# Mutations in a nanobody directed at a Pluralibacter EAL domain-containing protein

The starting design was a 115-residue nanobody modelled against an EAL domain-containing protein from Pluralibacter, with its CDR2 loop lying across a helical face of the target.

Target sequence: MQTDNCPETASQETLSPPEEVRVTGFRLELIHFLRRPLHGVREVLSEVSAGVAAEDFFRDLSEESKKQLFCQQMASVLPLSGRYTLNLSVSMLADAAFVEQILAQKLGRKIIIEIQDPGSLLRLNSVEQQTIFTAVKRLSAGEYQVWLDDLYPEHLYAWSRSGLIFDAVKIDCHLFRQFSQSAAVFARLVRRYRDAGKMVVVEGVESSEDYIICLRSAADALQGYFFRQEWRRLSLH

Starting design: QLQLVESGGGLVQAGGSMRLSCAASRNIVIFVMGWHRQAPGKQRELVAKILVFLAKYADSVKGRFTISRDNTKNTVYLQMNSLKVEDTAVYYCAAREDGSSETYWGQGTQVTVSS

This is the structural model for those sequences.
Amino acid sequence: MQTDNCPETASQETLSPPEEVRVTGFRLELIHFLRRPLHGVREVLSEVSAGVAAEDFFRDLSEESKKQLFCQQMASVLPLSGRYTLNLSVSMLADAAFVEQILAQKLGRKIIIEIQDPGSLLRLNSVEQQTIFTAVKRLSAGEYQVWLDDLYPEHLYAWSRSGLIFDAVKIDCHLFRQFSQSAAVFARLVRRYRDAGKMVVVEGVESSEDYIICLRSAADALQGYFFRQEWRRLSLH
Amino acid sequence: QLQLVESGGGLVQAGGSMRLSCAASRNIVIFVMGWHRQAPGKQRELVAKILVFLAKYADSVKGRFTISRDNTKNTVYLQMNSLKVEDTAVYYCAAREDGSSETYWGQGTQVTVSS
Repeated sequence: MQTDNCPETASQETLSPPEEVRVTGFRLELIHFLRRPLHGVREVLSEVSAGVAAEDFFRDLSEESKKQLFCQQMASVLPLSGRYTLNLSVSMLADAAFVEQILAQKLGRKIIIEIQDPGSLLRLNSVEQQTIFTAVKRLSAGEYQVWLDDLYPEHLYAWSRSGLIFDAVKIDCHLFRQFSQSAAVFARLVRRYRDAGKMVVVEGVESSEDYIICLRSAADALQGYFFRQEWRRLSLH
Repeated sequence: QLQLVESGGGLVQAGGSMRLSCAASRNIVIFVMGWHRQAPGKQRELVAKILVFLAKYADSVKGRFTISRDNTKNTVYLQMNSLKVEDTAVYYCAAREDGSSETYWGQGTQVTVSS
């Protein structure tokens, strides 16, 4: 679903990339708003070399590699028109210096922050959790929208203790598949997610049937293969 | 093609400061920009690199040198403070588009630190 890149540790003696598996490009996936079109909002997703299990690759990235990938994604979209969501992990939010570097760029009109792994909060103690909530509040005060990606129902309580209403929360493709068997059941899920975010975004929309289920709910925006004609790709080579 | 032109080199006394500039022929936002140096009889070595705001430094210059960029001027800078005789070298600006094996190089600027 979400992707981060995994370069091996690069030598600090050159600009050349490592020779191992690496990010080959970025896919810019349209976020389609249902009722009043908001134009040009896309999520930046990393693509990796053929034959690599992307989830394993991104799970194993070092903190330094995650930060490098974030900056690579930012660099790639800054010259383009439109707005872009970029993924941050909870562990990156814990790095106050990194958060301050993002704030210093003053790019909130162009860059939206997605927290890619909200479940990681549950593995933190209360002091560490408060550090994360402080980072989110700082980003919001710096005019960045903050979205929760990959949000499952069991994560809702932990994040509600922040006292924040996020700019958006996303229902991932697995939850969508599970709950969309009934339009009424799905609409209740969307309403529950609305308590955590100003907008609800649904991932994994692949068919006209999926689109109609979402349209009949209170969902605000959609992503997925259904919109593939609107995707863009950037090559890193 | 990307063309890089360094400036700002010259002679400086030990303990002094100097700022190098590297002007690029087009927008540099997507590039990893860097400074390398080569002293006589030694291999060229990375001094500093930057992608957007993420900078990394060679251990020998940490705390003394600062890399920065101004994307509106397509220019990268190296601020060098507390200069040592060992910093004497030809300094090269370098650029690499991320994910690429190709590096563009400037022609270099001489920095000489006298005791």

Residues are numbered sequentially along each chain, not by an antibody scheme. Binder residues Leu51, Val52, Phe53 and Leu54 gathered around target Cys71, while binder Lys56 met target Glu64. In CDR1, Val29 and Ile30 rested on target Leu78 and Pro79, respectively, and in CDR3, Asp98 hydrogen-bonded to target Gln72. All structures and binding outcomes were computed rather than measured.

## Round 1: Ile30 to Leu and Arg96 to Lys

Binder Ile30, which lay against target Pro79, became Leu, and Arg96, which had no stable target partner, became Lys. For this variant, predicted binding deteriorated sharply. No reliable pose emerged, so neither mutation could be singled out, and the starting design remained the current lead.

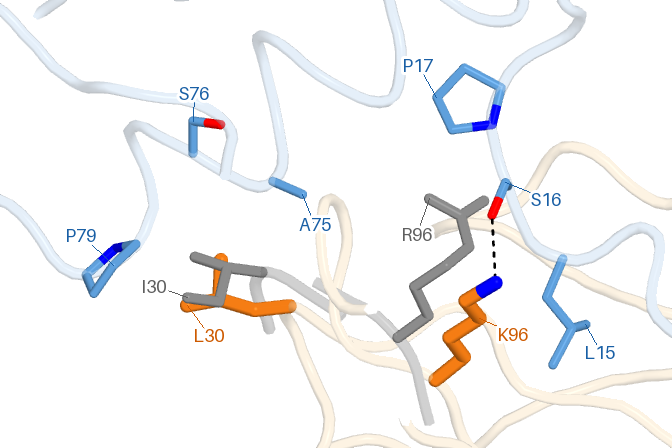
Ile30 to Leu and Arg96 to Lys near target Leu15, Ser16 and Pro79, with old side chains gray, new ones orange and target residues blue. Here and below, any dashes link polar atoms that lie close in one sampled model; some don't hold up in repeat predictions, and the text doesn't count them.

## Round 2: Asp98 to Leu

Binder Asp98, hydrogen-bonded to target Gln72, was changed to Leu. The computed verdict was improved binding, and the mutation was carried forward. Leu98 lay against Gln72 without that bond, and binder Val32 gained contact with target Leu15. Partly burying a charge may have cost more than the hydrogen bond repaid.

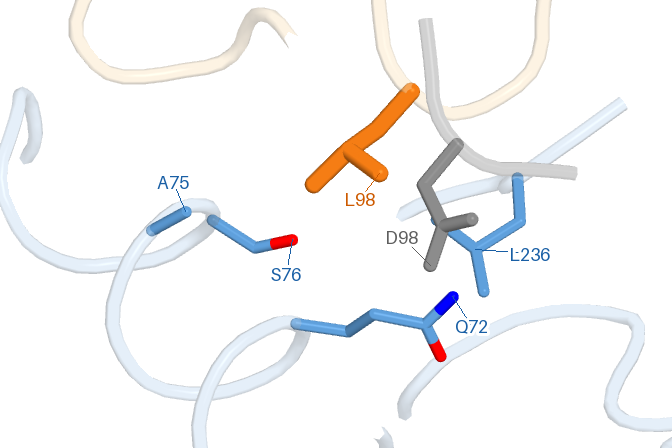
Asp98 to Leu beside target Gln72, Ala75, Ser76 and Leu236.

## Round 3: Leu51 to Ile and Thr103 to Ile

Isoleucine replaced both binder Leu51, which contacted target Cys71 and Gln72, and binder Thr103, which grazed target Leu15. Predicted affinity went down, and the pair was dropped. Ile51 kept the same partners and Ile103 settled against Leu15, so the contacts did not explain the decline.

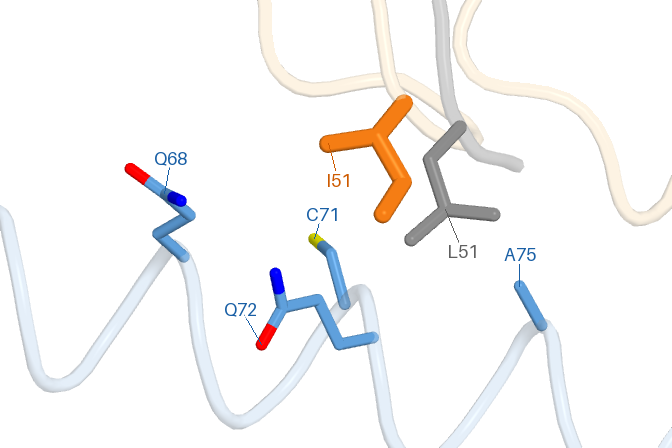
Leu51 to Ile beside target Gln68, Cys71, Gln72 and Ala75.

## Round 4: Val32 to Tyr and Lys49 to Ser

Binder Val32 became Tyr and Lys49 became Ser. Both had touched target Leu15, and the lysine had hydrogen-bonded to the backbone of target Thr14. With these mutations made, the binder was expected to bind better, and both were kept.

Tyr32 spanned target Leu15, Ser16 and Pro17 and hydrogen-bonded to Gln72. Ser49 bonded to the Leu15 backbone, and binder Leu46 and Ala94 also reached that leucine. The tyrosine plausibly bridged the target's loop and helix, although this round could not separate the two mutations.

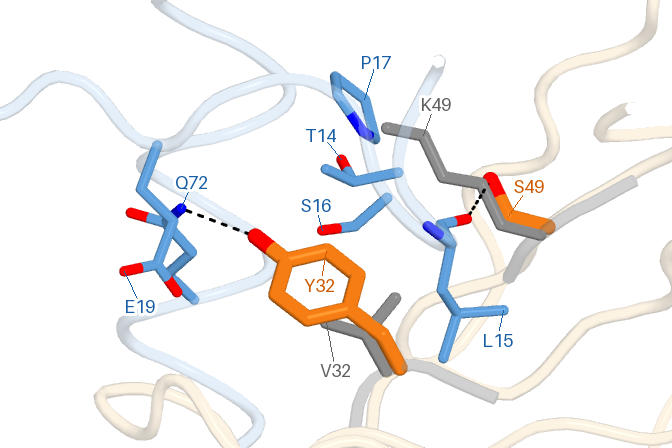
Val32 to Tyr and Lys49 to Ser near target Thr14, Leu15, Pro17 and Gln72.

## Round 5: Arg96 to Gln

Binder Arg96, by now hydrogen-bonded to target Ser16 and salt-bridged to Glu19, became Gln. The modelled binder held the target more firmly and became the current lead. Gln96 contacted target Leu15 and bonded to both the backbone and side chain of Ser16. A shorter, neutral amide apparently suited this loop well enough to outweigh the lost salt bridge.

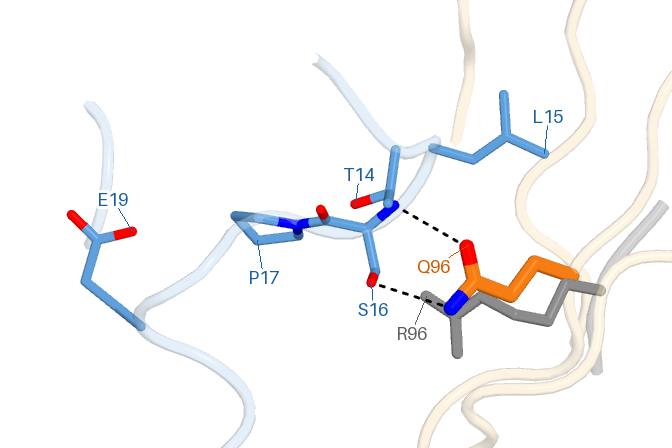
Arg96 to Gln beside target Leu15, Ser16 and Glu19.

## Round 6: Ala95 to Leu

Binder Ala95, in marginal contact with target Leu15, became Leu. Predicted binding deteriorated greatly relative to the current lead. Leu95 still only brushed Leu15, while binder Val29, Leu51 and Phe53 lost target Pro79, Ala75 and Phe70, respectively. The added bulk may have disturbed how the binding loops sat.

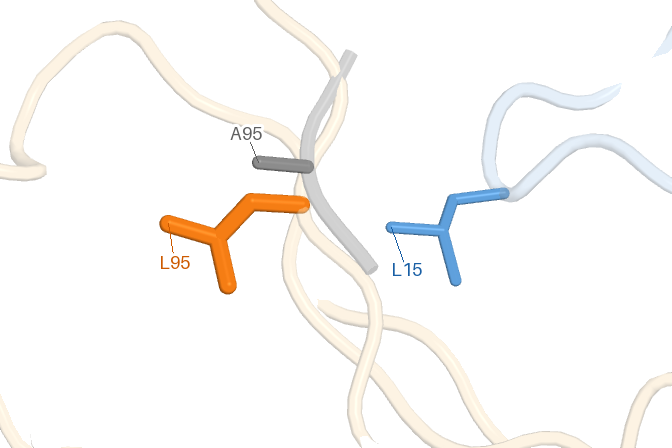
Ala95 to Leu near target Leu15.

## Round 7: Leu98 to Asp

Binder Leu98, resting on target Gln72 and Leu236, was returned to Asp. The computed verdict was much weaker binding, so leucine stayed. Asp98 hydrogen-bonded to target Ser16 and Gln72 but lost Leu236, and binder Gln96 lost a bond to Ser16. As in round 2, nonpolar packing seemed more valuable here than polar bonding.

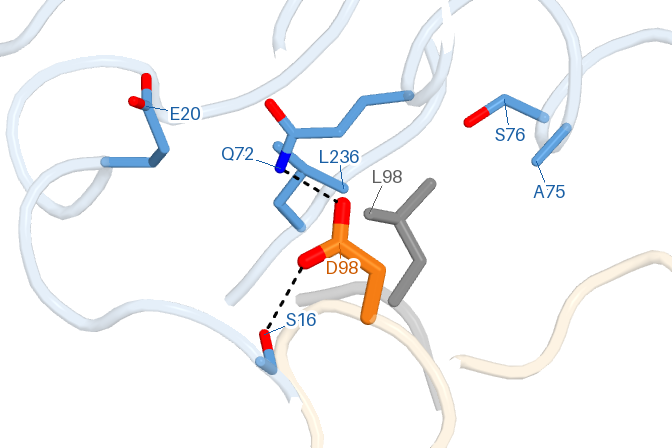
Leu98 to Asp among target Ser16, Glu20, Gln72 and Leu236.

## Round 8: Tyr32 to Val

Binder Tyr32, which linked target Leu15, Ser16 and Pro17 with Gln72, reverted to Val. Predicted affinity fell far below that of the current lead. Val32 reached only Leu15, and the binder shifted position. Because binder Ser49 was retained, this comparison isolated a large contribution from the tyrosine, probably owed to its reach.

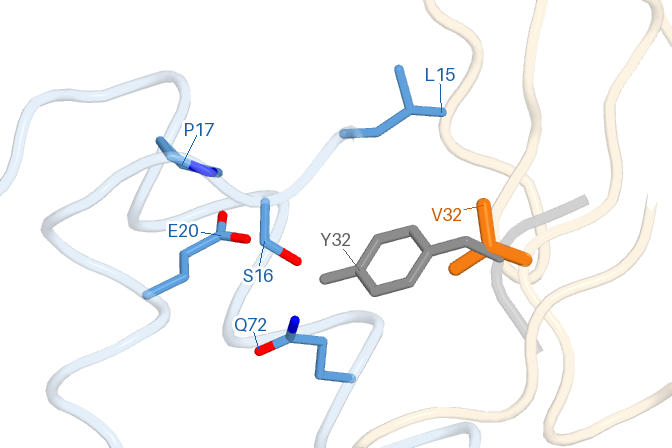
Tyr32 to Val beside target Leu15, Ser16, Pro17 and Gln72.

## Round 9: Leu54 to Ile

Binder Leu54, lying along target Lys67, Gln68 and Cys71, became Ile. So mutated, the binder was expected to bind less well, and leucine was retained. Ile54 exchanged target Lys67 for target Phe98, suggesting that branching nearer the backbone fitted this helical surface less comfortably.

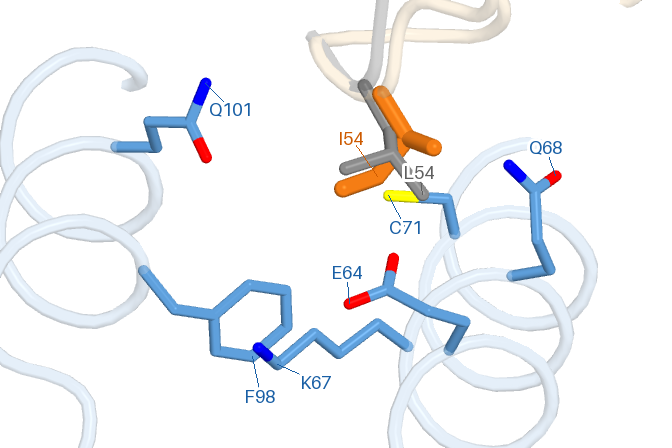
Leu54 to Ile beside target Lys67, Gln68, Cys71 and Phe98.

## Round 10: Gly99 to Ile

Binder Gly99, which skimmed target Leu236 and His237, became Ile. The modelled binder held the target far less firmly than the current lead did. Ile99 met target Leu234 in a shifted pose, while binder Val29 lost target Leu78 and Pro79, and binder Tyr32 lost target Leu15. The loop may have depended on glycine's backbone freedom.

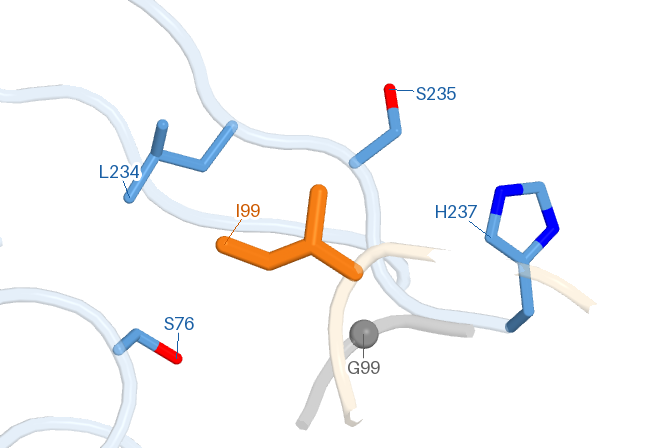
Gly99 to Ile near target Leu234, Ser235 and His237, with the old binder laid onto the new pose.

## Round 11: Ser100 to Gly

Binder Ser100, which had no persistent target contact, became Gly. Predicted binding remained about the same, and the current lead stood. Gly100 likewise found no partner, consistent with a position contributing little to the interface.

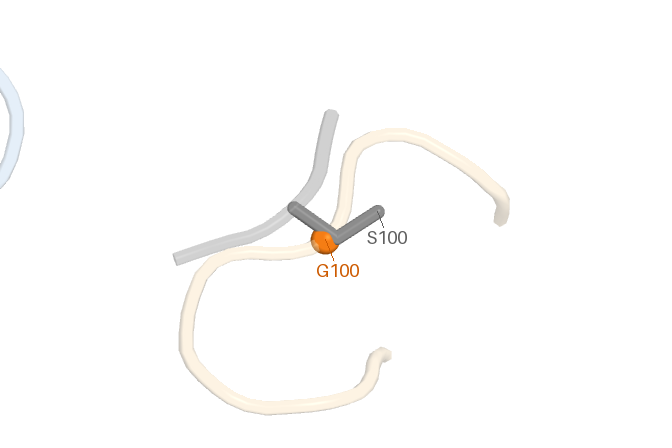
Ser100 to Gly, with no target residue close enough to be drawn.

## Round 12: Phe53 to Leu

Leucine replaced binder Phe53, which nestled among target Phe70, Cys71, Met74, Phe98, Gln101, Ile102 and Gln105. Computed binding worsened greatly, and phenylalanine was kept. Leu53 retained most neighbours but lost Phe70 and a backbone hydrogen bond to Gln101. It probably filled this largely hydrophobic pocket less completely than the aromatic ring.

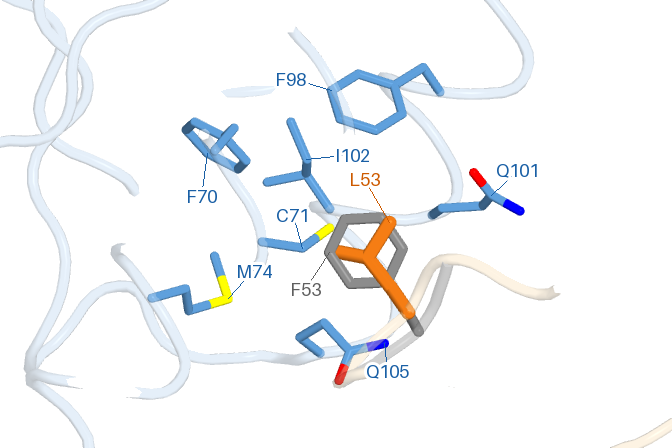
Phe53 to Leu among target Phe70, Met74, Phe98, Gln101 and Ile102.

## Round 13: Gly99 to Trp

Binder Gly99, at the fringe of target Leu236 and His237, became Trp. Predicted affinity went down, and glycine stayed. Trp99 reached target Val23, Phe26 and Leu236, but binder Leu98 lost its own contact with Leu236, perhaps through competition. Tryptophan cost less than the smaller isoleucine, so size alone could not explain this position.

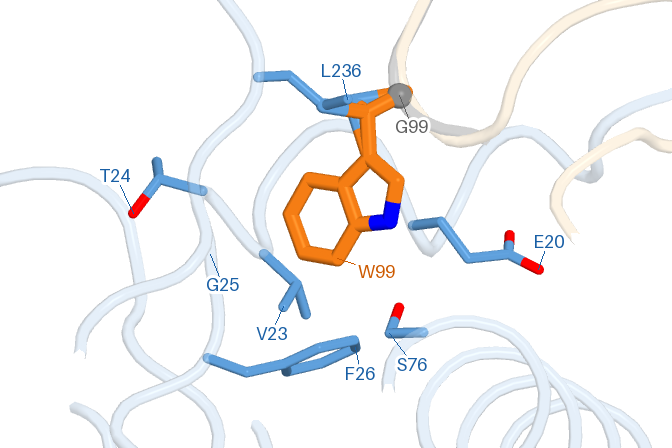
Gly99 to Trp near target Val23, Phe26 and Leu236.

## Round 14: Leu54 to Gly and Leu98 to Ser

Binder Leu54, on target Lys67, Gln68 and Cys71, became Gly, while binder Leu98, on target Gln72 and Leu236, became Ser. With both made, the binder was expected to bind far worse and was set aside. It could not be placed reliably. Removing two hydrophobic contacts was a plausible cause, with each one's share unknown.

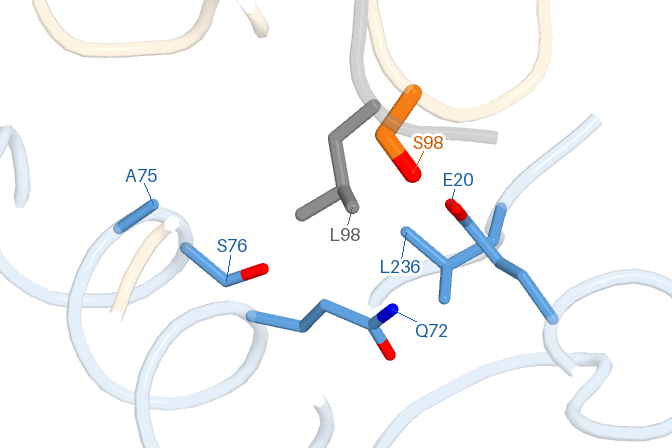
Leu98 to Ser near target Gln72 and Leu236, with the variant laid onto the earlier design's pose.

## Round 15: Tyr32 to Asp

Binder Tyr32, in contact with target Leu15, Ser16, Pro17 and Gln72, became Asp. The modelled binder gripped the target much less firmly, and tyrosine was retained. The pose moved, leaving Asp32 only grazing target Gln68, and binder His36 and Ser49 no longer rested on Leu15. Like valine, aspartate was presumably too short to bridge loop and helix.

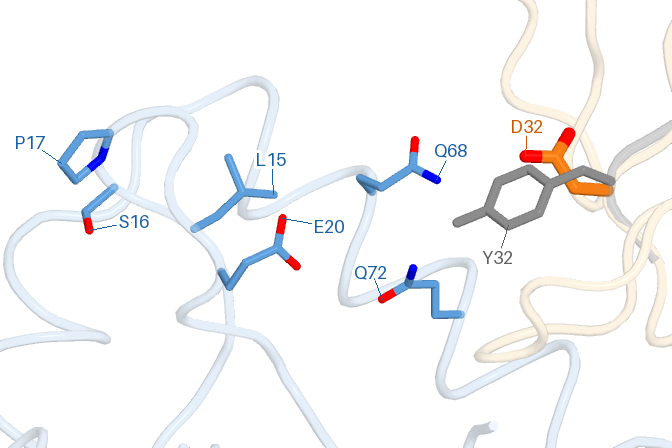
Tyr32 to Asp near target Leu15, Pro17, Gln68 and Gln72.

## Round 16: Gly34 to Met

Binder Gly34, scarcely in contact with target Leu15, became Met. For this variant, predicted binding deteriorated steeply, leaving the current lead unchanged. Met34 made no lasting target contact, and binder Tyr32 lost target Leu15 and Ser16 while bonding to Gln68. Methionine may have crowded the space that received the target's loop.

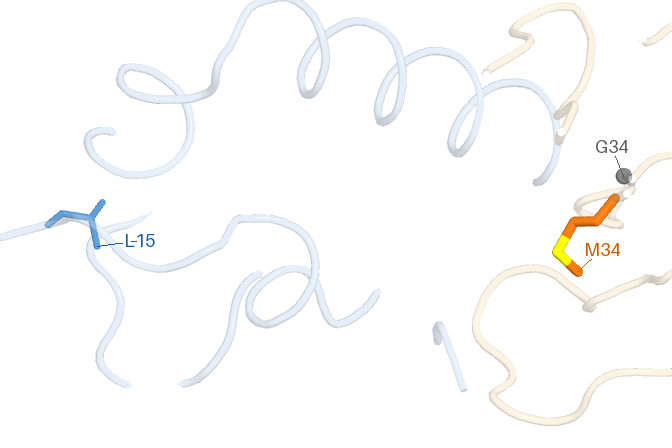
Gly34 to Met near target Leu15.

## Round 17: Leu54 to Thr

Binder Leu54, set against target Lys67, Gln68 and Cys71, became Thr. The computed verdict was far weaker binding, and the mutation was dropped. Thr54 still touched Lys67 and Cys71 and hydrogen-bonded to Gln68, while binder Val29 lost target Pro79. The new bond apparently could not replace leucine's longer nonpolar surface.

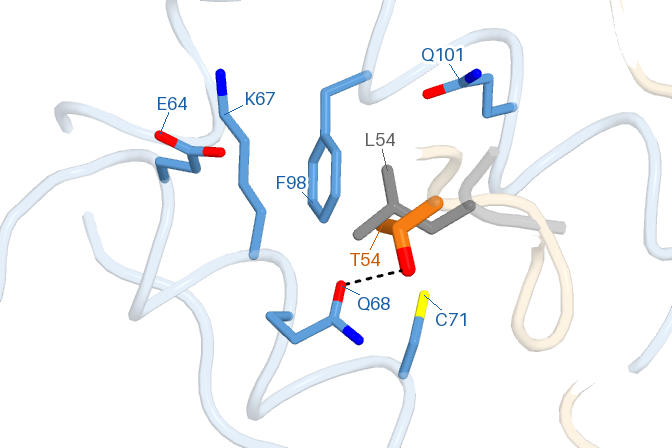
Leu54 to Thr beside target Lys67, Gln68 and Cys71.

## The final design and the target's preferences

The best design was that of round 5, carrying Val32 to Tyr, Lys49 to Ser, Arg96 to Gln and Asp98 to Leu. It was predicted to bind far better than the starting design, through a confidently modelled interface.

Final design: QLQLVESGGGLVQAGGSMRLSCAASRNIVIFYMGWHRQAPGKQRELVASILVFLAKYADSVKGRFTISRDNTKNTVYLQMNSLKVEDTAVYYCAAQELGSSETYWGQGTQVTVSS

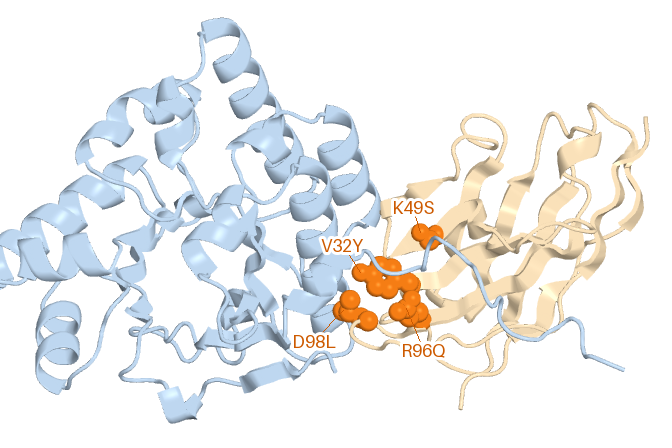
The final complex, with the target pale blue, the binder pale orange and side chains that differ from the start shown as orange spheres.

On the target's helices, the predictions favored shape-matched hydrophobic groups from the binder: aromatic Phe53 in the pocket, Leu54 beside it and Leu98 against target Gln72 and Leu236. At the target's loop around Leu15, they favored binder Tyr32, long enough to bond to the neighbouring helix, and a neutral, hydrogen-bonding Gln96. Binder Ser49 and Leu51 also lay in the interface, but neither was varied alone.

The predictions disfavored enlarging binder Gly34, Ala95 or Gly99, replacing the rings at positions 32 and 53 with smaller groups, placing Ile or Thr at 54, and putting Asp at 98. Position 100 tolerated glycine. Overall, they favored preserving close packing, since new hydrogen bonds at binder positions 54 and 98 did not compensate for giving up leucine.